Q: The target is the bacterial transcriptional regulator BlaI: MFSPLEAEVMRVIWRKGSATVREVWLALRDDGKRLAYTTVMTVMVRLHEKGLLRRVKEGKGYRYFPTQPHETLLRRFAMAVVDRLVAVFGEPAVSYLAEIVAERRRR

The starting binder is a nanobody, numbered sequentially along its chain: QVQLQESGGGLVQAGGSLRLSCAASGNISSIFEMGWYRQAPGKEREFVAGIFDDKTSYADSVKGRFTISRDNAKNTVYLQMNSLKPEDTAVYYCAAWDYVRHYEYWGQGTQVTVSS

A model of the two together, with the target as the first chain:
Amino acid sequence: MFSPLEAEVMRVIWRKGSATVREVWLALRDDGKRLAYTTVMTVMVRLHEKGLLRRVKEGKGYRYFPTQPHETLLRRFAMAVVDRLVAVFGEPAVSYLAEIVAERRRR
Amino acid sequence: QVQLQESGGGLVQAGGSLRLSCAASGNISSIFEMGWYRQAPGKEREFVAGIFDDKTSYADSVKGRFTISRDNAKNTVYLQMNSLKPEDTAVYYCAAWDYVRHYEYWGQGTQVTVSS
Repeated sequence: MFSPLEAEVMRVIWRKGSATVREVWLALRDDGKRLAYTTVMTVMVRLHEKGLLRRVKEGKGYRYFPTQPHETLLRRFAMAVVDRLVAVFGEPAVSYLAEIVAERRRR
Repeated sequence: QVQLQESGGGLVQAGGSLRLSCAASGNISSIFEMGWYRQAPGKEREFVAGIFDDKTSYADSVKGRFTISRDNAKNTVYLQMNSLKPEDTAVYYCAAWDYVRHYEYWGQGTQVTVSS
């Protein structure tokens, strides 16, 4: 399960193909997120520890890569959200999500 | 198994160009990322350039001089290296990431030597 910031970091790295901590930090700033550099670094290390990023040495730091294609990661994230809703609210959560999705598609 | 075959290395004068090739063969259906790394004598191996899906990334030291590209029909990636400097002297390795097997395959490396 991704925190909101973890999800934003993953989207930035997917958009770029790979990124250093500095590159993610700058991209988030350009998106309007003013975060401490060390906060971004901590999140990227956590994503690496969770197996969602891999990394290679680049200069004094690391370049991070997604471990999975974007669609694969998106599917995993979506399934985790559904599973969490079911865990909290039961199977009716699935029916409500299906209705909401159908409504969005009709617009 | 995946095999990576590198070619294109050699000796070149500063300011010159080389084009490296890396052909992937074998069980390649889940190879999603390919890239180039280099290792100079006495240094750690470092990232040079990569293609993940259709996105390209470059180390700062090579931006504007090197271009990575891919021929999907041949399962081959290329590294066009222009404006070469003596600091680019290294063994260049092709690598491929298999996202299903969670495994990274490496070529044997090709020597690039840039003389003054």

A: All structures and binding effects here come from modeling, and none has been tested by experiment.

Q: What happens with aspartate in place of the binder's Ser57, in CDR2, and leucine in place of Tyr99, in CDR3?

A: Ser57 hydrogen-bonds to the target's Ser18 and to the backbone of Lys16 and Ser18, while Tyr99 rests on its Pro69. This mutant badly underperforms the starting design in silico and has no reliable binding position. The added charge, the lost ring or both could be responsible.

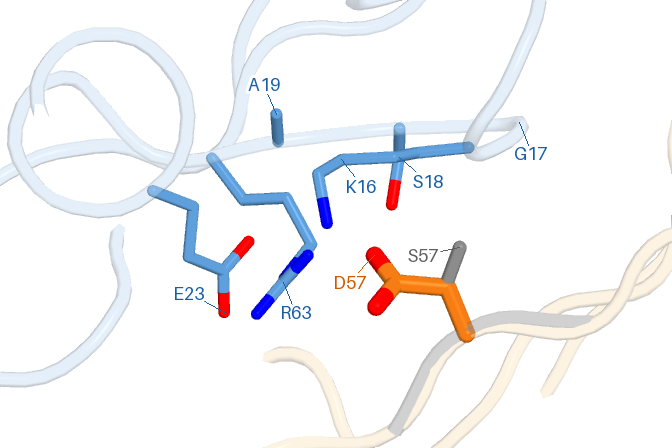
Aspartate at binder position 57, overlaid on the earlier pose near Lys16, Ser18 and Glu23, with the old side chain gray, the new one orange and target residues blue. Throughout, dashed lines are the polar contacts of just the one model drawn; some don't hold up in repeat predictions, and the text doesn't count them.

Q: And leucine in place of Phe32 and tyrosine in place of Glu33, both in CDR1, with leucine again replacing Tyr99?

A: Phe32 and Tyr99 both touch the target's Pro69; Glu33 forms a salt bridge with its Arg54 and contacts Phe65. The combination underperforms by a wide margin in silico, with no dependable docking. Both mutants so far share Leu99, making it a suspect, though neither isolates it.

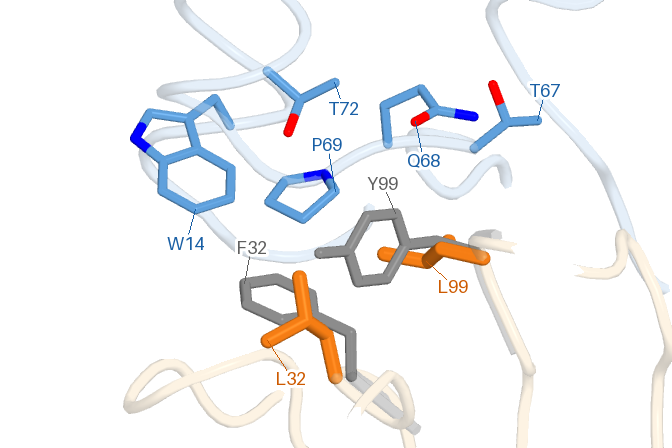
Leucines at binder positions 32 and 99, overlaid on the earlier pose near Gln68, Pro69 and Thr72.

Q: What about glutamine in place of Phe52, in CDR2?

A: Phe52 lies against the target's Trp14, Gly17 and Pro66. Glutamine outperforms it in silico, giving a new baseline. Gln52 touches Gly17 and hydrogen-bonds to its backbone, which a phenyl ring cannot do, so an amide may suit this loop better. The binder's Phe32, Tyr99 and His102 also gain contact with Pro66, Thr72 and Thr67 respectively, while Ser57 loses its bond to the Ser18 backbone.

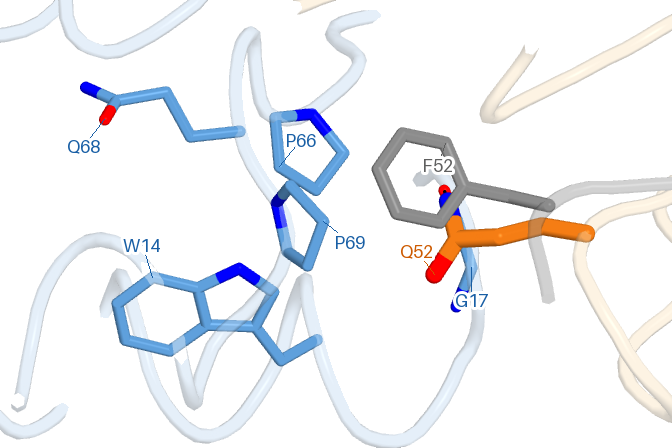
Glutamine replacing binder Phe52 near Trp14, Gly17 and Pro66.

Q: How does arginine do in place of Tyr58, in CDR2?

A: Tyr58 hydrogen-bonds through its backbone to the target's Arg63. The mutant is about level with the baseline in silico and is not kept. Arg58 only grazes Arg63, and the binder's Lys63 loses a salt bridge with the target's Glu23, suggesting that neither interaction is essential.

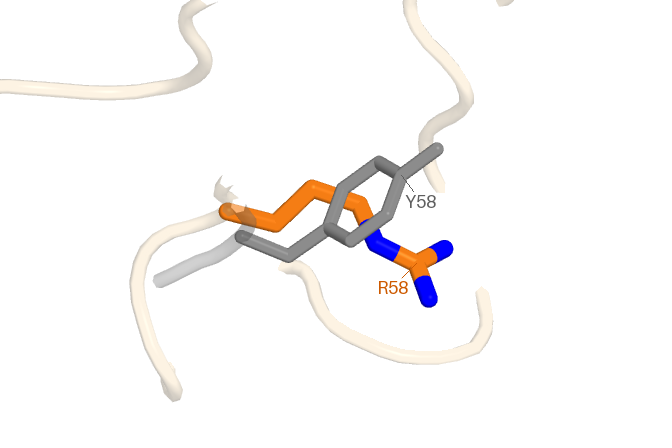
Arginine replacing binder Tyr58, with no target residue close enough to show.

Q: And leucine in place of Tyr58?

A: Starting from the same backbone bond to Arg63, this also ties in silico, so tyrosine stays. Leu58 scarcely reaches the target. With aromatic, charged and aliphatic residues performing alike, this side chain probably contributes little.

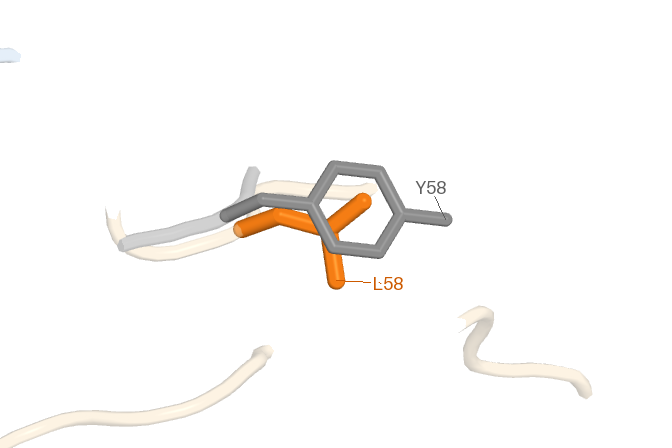
Leucine replacing binder Tyr58, with no target residue in range.

Q: What about tyrosine in place of Phe32, histidine in place of Thr56 and threonine in place of Ser57?

A: Phe32 now contacts the target's Pro66, Gln68 and Pro69. In CDR2, Thr56 brushes its Lys16 and Ser57 bonds to Ser18. Performance in silico is essentially unchanged, and the baseline stands. Tyr32 keeps Gln68 and Pro69, His56 makes no lasting contact, and Thr57 both touches and bonds to Ser18. Preserving the ring at 32 and the hydroxyl at 57 may explain the tolerance.

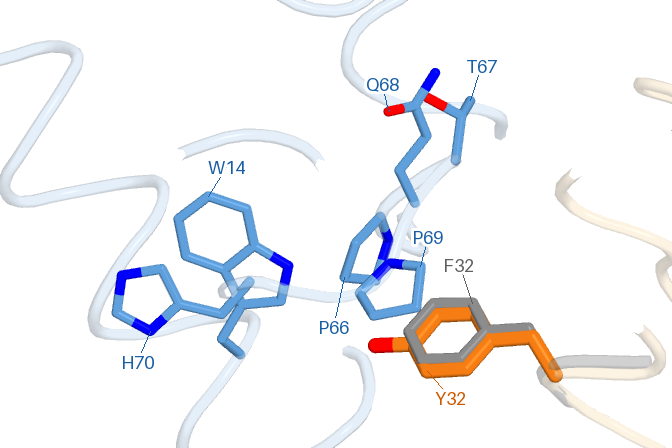
Tyrosine replacing binder Phe32 near Pro66, Gln68 and Pro69.

Q: What does leucine do in place of Glu104, in CDR3?

A: Glu104 forms a salt bridge with Arg54, on a target strand. The mutant underperforms severely in silico, and its placement becomes uncertain. Leucine cannot pair with arginine's positive charge, so that bridge is probably an anchor.

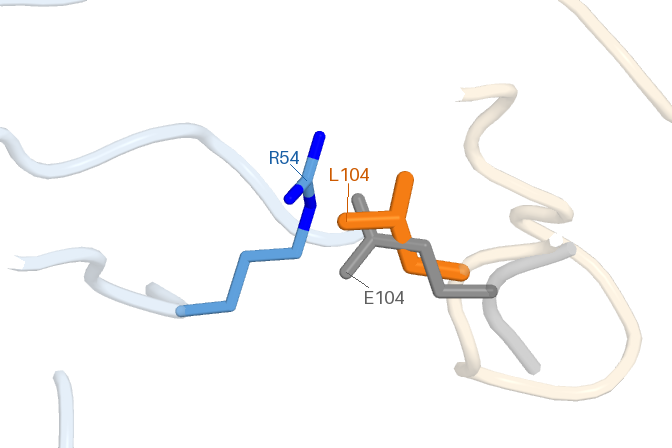
Leucine at binder position 104, overlaid on the earlier pose beside Arg54.

Q: And leucine in place of Phe32, on its own?

A: The ring sits against the target's Pro66, Gln68 and Pro69. Leucine matches it in silico and is not adopted. It retains Gln68 and Pro69, although the binder's Gln52 loses its Gly17 bond and Tyr99 leaves Thr72. A sizable hydrophobic side chain seems sufficient here.

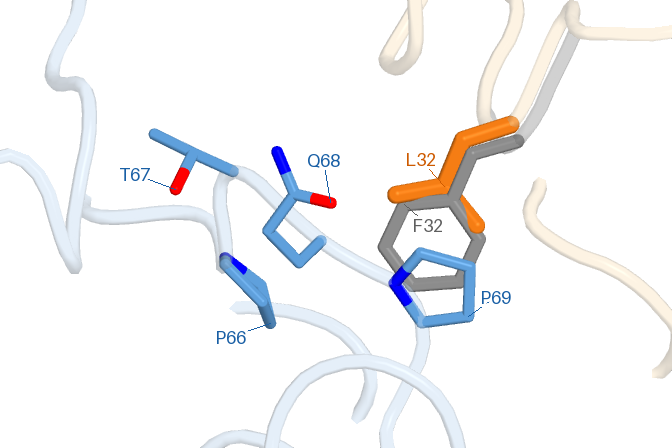
Leucine replacing binder Phe32 beside Pro66 through Pro69.

Q: What about asparagine in place of Phe32 with proline in place of Tyr99?

A: Phe32 covers that same target loop, and Tyr99 touches Pro69 and Thr72. In silico, the pair underperforms. Asn32 hardly meets Pro69, while Pro99 touches Gln68 and Pro69 and makes a backbone hydrogen bond to Gln68. The binder's Gln52 loses its bond, though its Glu46 reaches the target's Lys57 and its Lys55 bonds to the Trp14 backbone. Reduced cover around Pro69 may outweigh those gains, but either change could be the cause.

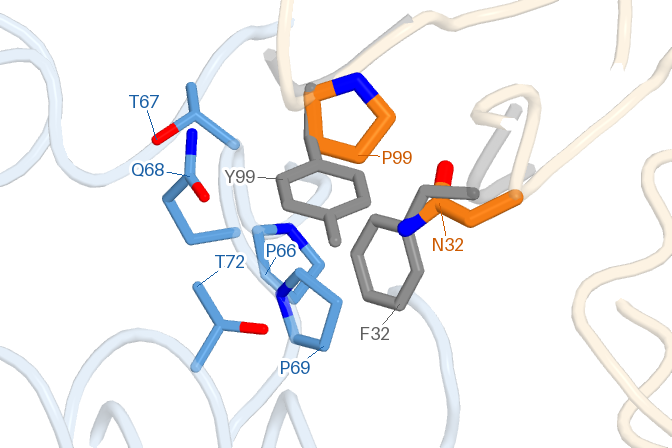
Asparagine and proline at binder positions 32 and 99 near Gln68, Pro69 and Thr72.

Q: How does isoleucine fare in place of Tyr99?

A: It removes the ring resting on the target's Pro69 and Thr72. This single change underperforms drastically in silico, leaving no trustworthy pose. Aromatic faces stack well on proline, and a branched hydrophobic side chain is apparently no substitute.

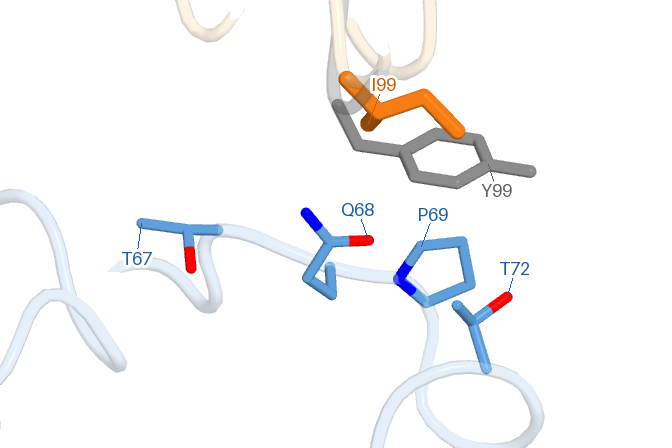
Isoleucine replacing binder Tyr99 near Pro69 and Thr72.

Q: And leucine in place of Gln52?

A: Gln52 touches the target's Gly17 and bonds to its backbone. Leucine heavily underperforms in silico, with no settled binding arrangement. It offers neither glutamine's hydrogen bonding nor the broad ring of the original phenylalanine, which may be why it does worse than both.

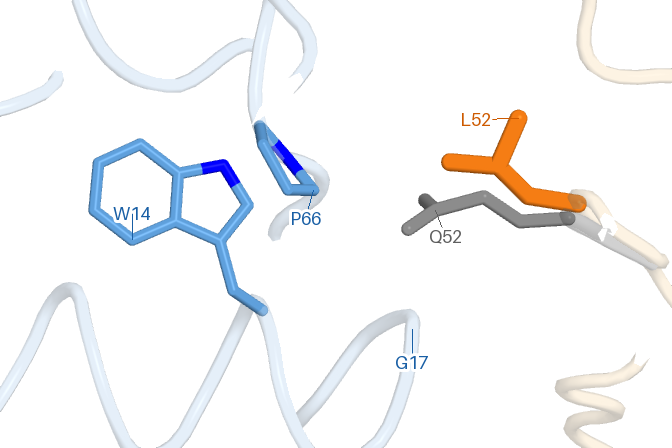
Leucine at binder position 52, overlaid on the earlier pose near Trp14, Gly17 and Pro66.

Q: What about glutamine in place of Glu33 with valine in place of Tyr58?

A: Glu33 pairs with the target's Arg54 and touches Phe65; Tyr58 has its backbone bond to Arg63. This mutant outperforms the baseline in silico and replaces it. Gln33 keeps Phe65, hydrogen-bonds to Arg54 and adds a bond to the Pro66 backbone, while Val58 only skims Arg63. The binder's Phe47 and Asp60 engage the target's Glu58, and Ser57 meets Arg63, but the Gln52 bond and the Lys63 salt bridge go. An amide can both donate and accept hydrogen bonds, making Gln33 a plausible contributor, though its effect is not isolated.

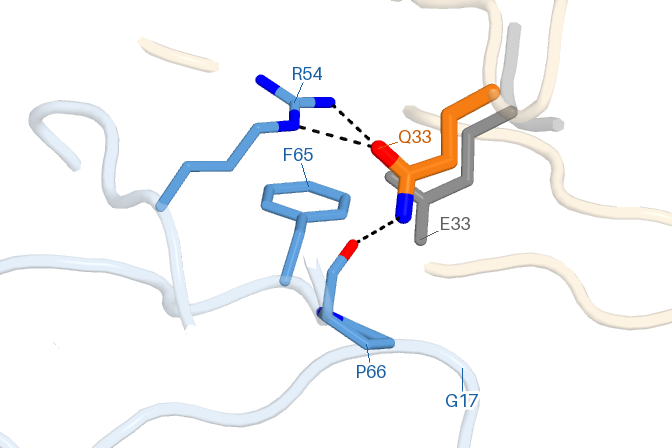
Glutamine replacing binder Glu33 near Arg54, Phe65 and Pro66.

Q: What does arginine do in place of Thr56?

A: Thr56 has no persistent contact with the target. The mutant performs comparably in silico and is set aside. Arg56 finds no steady partner either, which likely explains the tie.

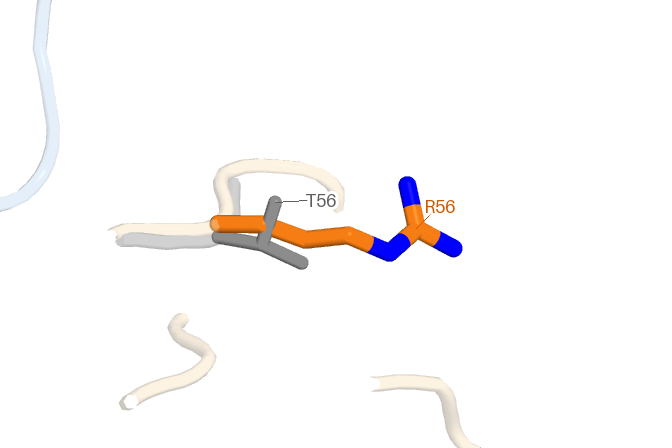
Arginine replacing binder Thr56, with no target residue near enough to draw.

Q: And valine in place of Thr56, with prolines in place of Ser57 and Ala59, all in CDR2?

A: Thr56 is unengaged, Ser57 bonds to the target's Ser18 and touches Arg63, and Ala59 touches Glu58. Together these changes underperform in silico. Val56 and Pro57 hold no stable contacts, and Pro59 just brushes Arg63. The binder's Phe47 also loses Glu58 and a backbone bond with the target's Lys57. Removing the hydroxyl could hurt, as could constraining the loop with prolines.

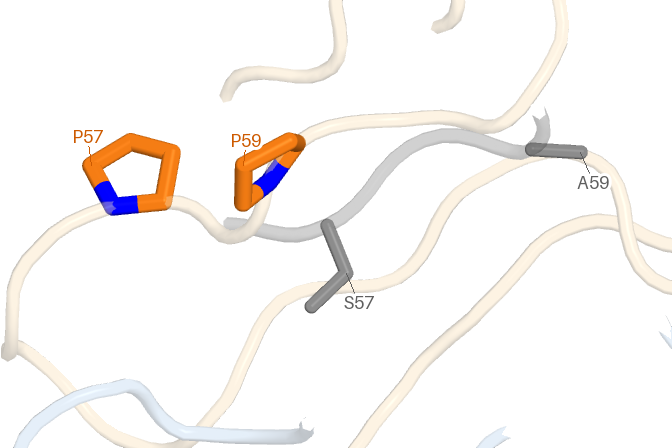
Prolines at binder positions 57 and 59, with the old binder overlaid on the new pose and no target residue in range.

Q: What about histidine in place of Ala59, leucine in place of His102 and aspartate in place of Glu104?

A: Ala59 touches the target's Glu58; in CDR3, His102 touches Thr67 and Glu104 pairs with Arg54. The baseline outperforms this mutant in silico. His59 keeps Glu58 and bonds to the target's Gly59 backbone, but the binder's Phe47 and Asp60 lose Glu58. Leu102 and Asp104 hardly reach their former partners. Aspartate may be too short for the salt bridge, although the other changes could share the cost.

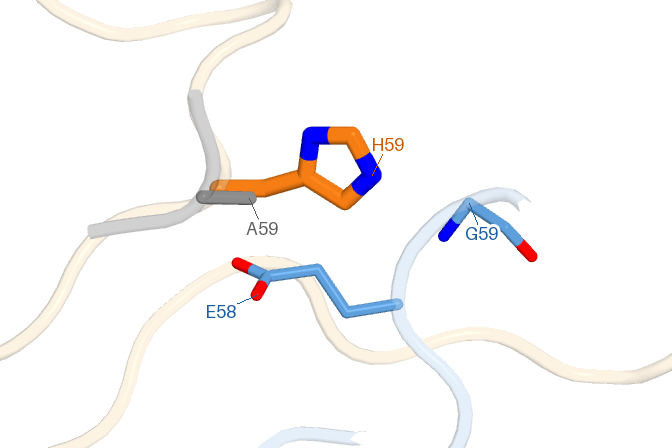
Histidine replacing binder Ala59 beside the target's Glu58 and Gly59.

Q: And alanine in place of Lys55, arginine in place of Thr56 and valine in place of Ala59?

A: In CDR2, Lys55 lies along the target's Arg15, Lys16 and Gly17, Thr56 lacks a partner, and Ala59 meets Glu58. Outperforming the baseline in silico, this mutant takes its place. Ala55 touches Lys16, Arg56 grazes it, and Val59 keeps Glu58. The binder's Gln52 gains a bond to the Trp14 backbone, while Phe47 loses the target's Val56, Lys57 and Glu58. Removing lysine from beside positive residues may help. Arg56 alone made little difference, but the contributions here cannot be separated.

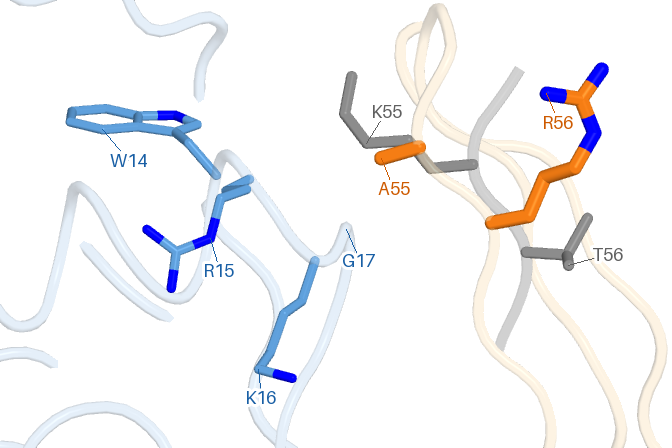
Alanine and arginine at binder positions 55 and 56 near Trp14 through Gly17.

Q: How does arginine do in place of Ser57?

A: Ser57 hydrogen-bonds to the target's Ser18. Arginine underperforms in silico. It loses that bond, touches Lys16 and brings positive charge close to both Lys16 and Arg63, so repulsion probably adds to the loss of a small hydroxyl partner.

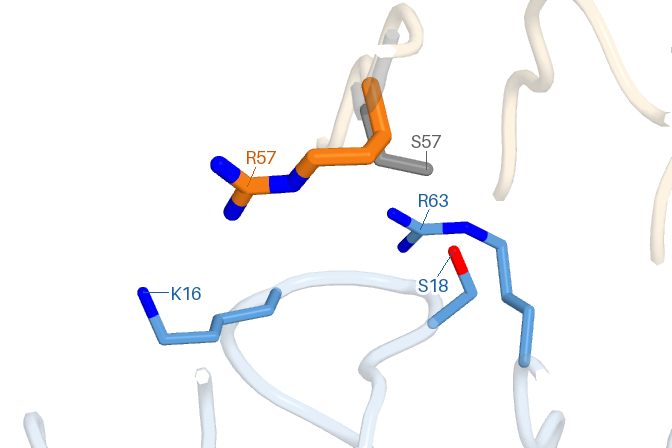
Arginine replacing binder Ser57 near Lys16, Ser18 and Arg63.

Q: What about tryptophan in place of Phe32 with valine in place of Glu104?

A: Phe32 spans the target's Pro66 through Pro69, and Glu104 pairs with Arg54. The result underperforms in silico. Trp32 trades Thr67 for Trp14, and Val104 is nearly out of reach of Arg54. The binder's Gln52 exchanges its Trp14 bond for contact with Pro66, and Ala55 leaves Lys16. The missing salt bridge is a likely cause, given the earlier leucine result at 104, but tryptophan's own effect is unknown.

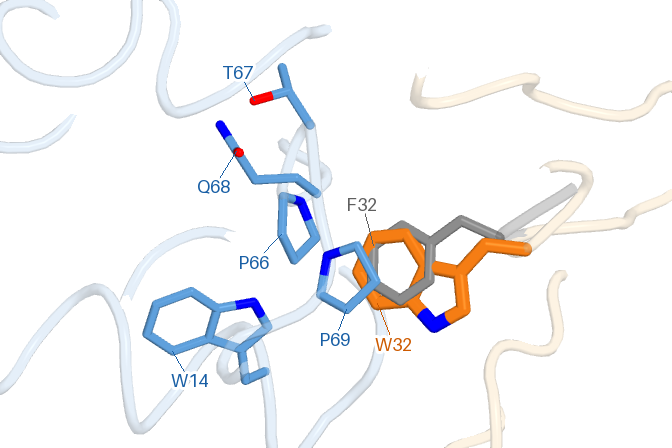
Tryptophan replacing binder Phe32 near Trp14, Pro66 and Pro69.

Q: And arginine in place of Tyr99?

A: Tyr99 still rests on the target's Pro69 and Thr72. In silico, arginine underperforms it. Arg99 touches Gln68 and Pro69 and forms a backbone bond to Gln68, but misses Thr72. Again the binder's Gln52 swaps its Trp14 bond for Pro66, and Ala55 loses Lys16. Tyrosine's ring seems to fit this patch best among the residues tried.

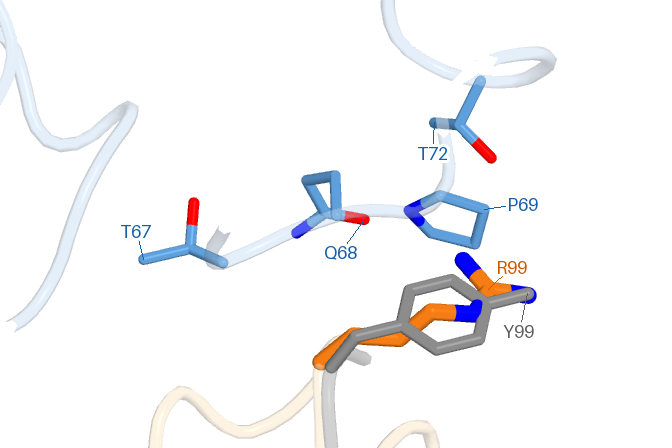
Arginine replacing binder Tyr99 near Gln68, Pro69 and Thr72.

Q: Which design is best overall?

A: The baseline carrying Gln33, Gln52, Ala55, Arg56, Val58 and Val59, which greatly outperforms the start in silico and has a confidently predicted interface: QVQLQESGGGLVQAGGSLRLSCAASGNISSIFQMGWYRQAPGKEREFVAGIQDDARSVVDSVKGRFTISRDNAKNTVYLQMNSLKPEDTAVYYCAAWDYVRHYEYWGQGTQVTVSS

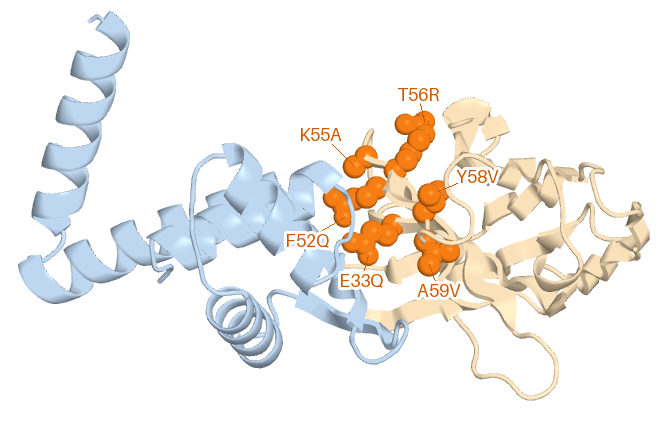
The final complex, with the target pale blue, the binder pale orange and side chains that differ from the start as orange spheres.

Q: What does this target want from a binder?

A: The predictions favor glutamate at binder position 104 to pair with the target's Arg54, tyrosine at 99 against Pro69 and Thr72, and phenylalanine, or a similar hydrophobic residue, at 32 along the Pro66 to Pro69 loop. They favor glutamine at 52 near the backbone of Trp14 and Gly17, and a small hydroxyl side chain at 57 for Ser18.

Gln33, bonding to Arg54 and the Pro66 backbone, belongs to an improved combination, as do Ala55 and Val59, while binder positions 56 and 58 look permissive. The binder's Trp97 against Arg54 and Thr67, Tyr37 against Val56, and Phe47 against Arg63 and Phe65 complete the modeled interface, though none was varied.

The predictions argue against replacing Tyr99, especially with leucine or isoleucine, against shortening or neutralizing Glu104, against leucine at 52, and against charge or proline at 57, with some of that evidence coming only from combined changes.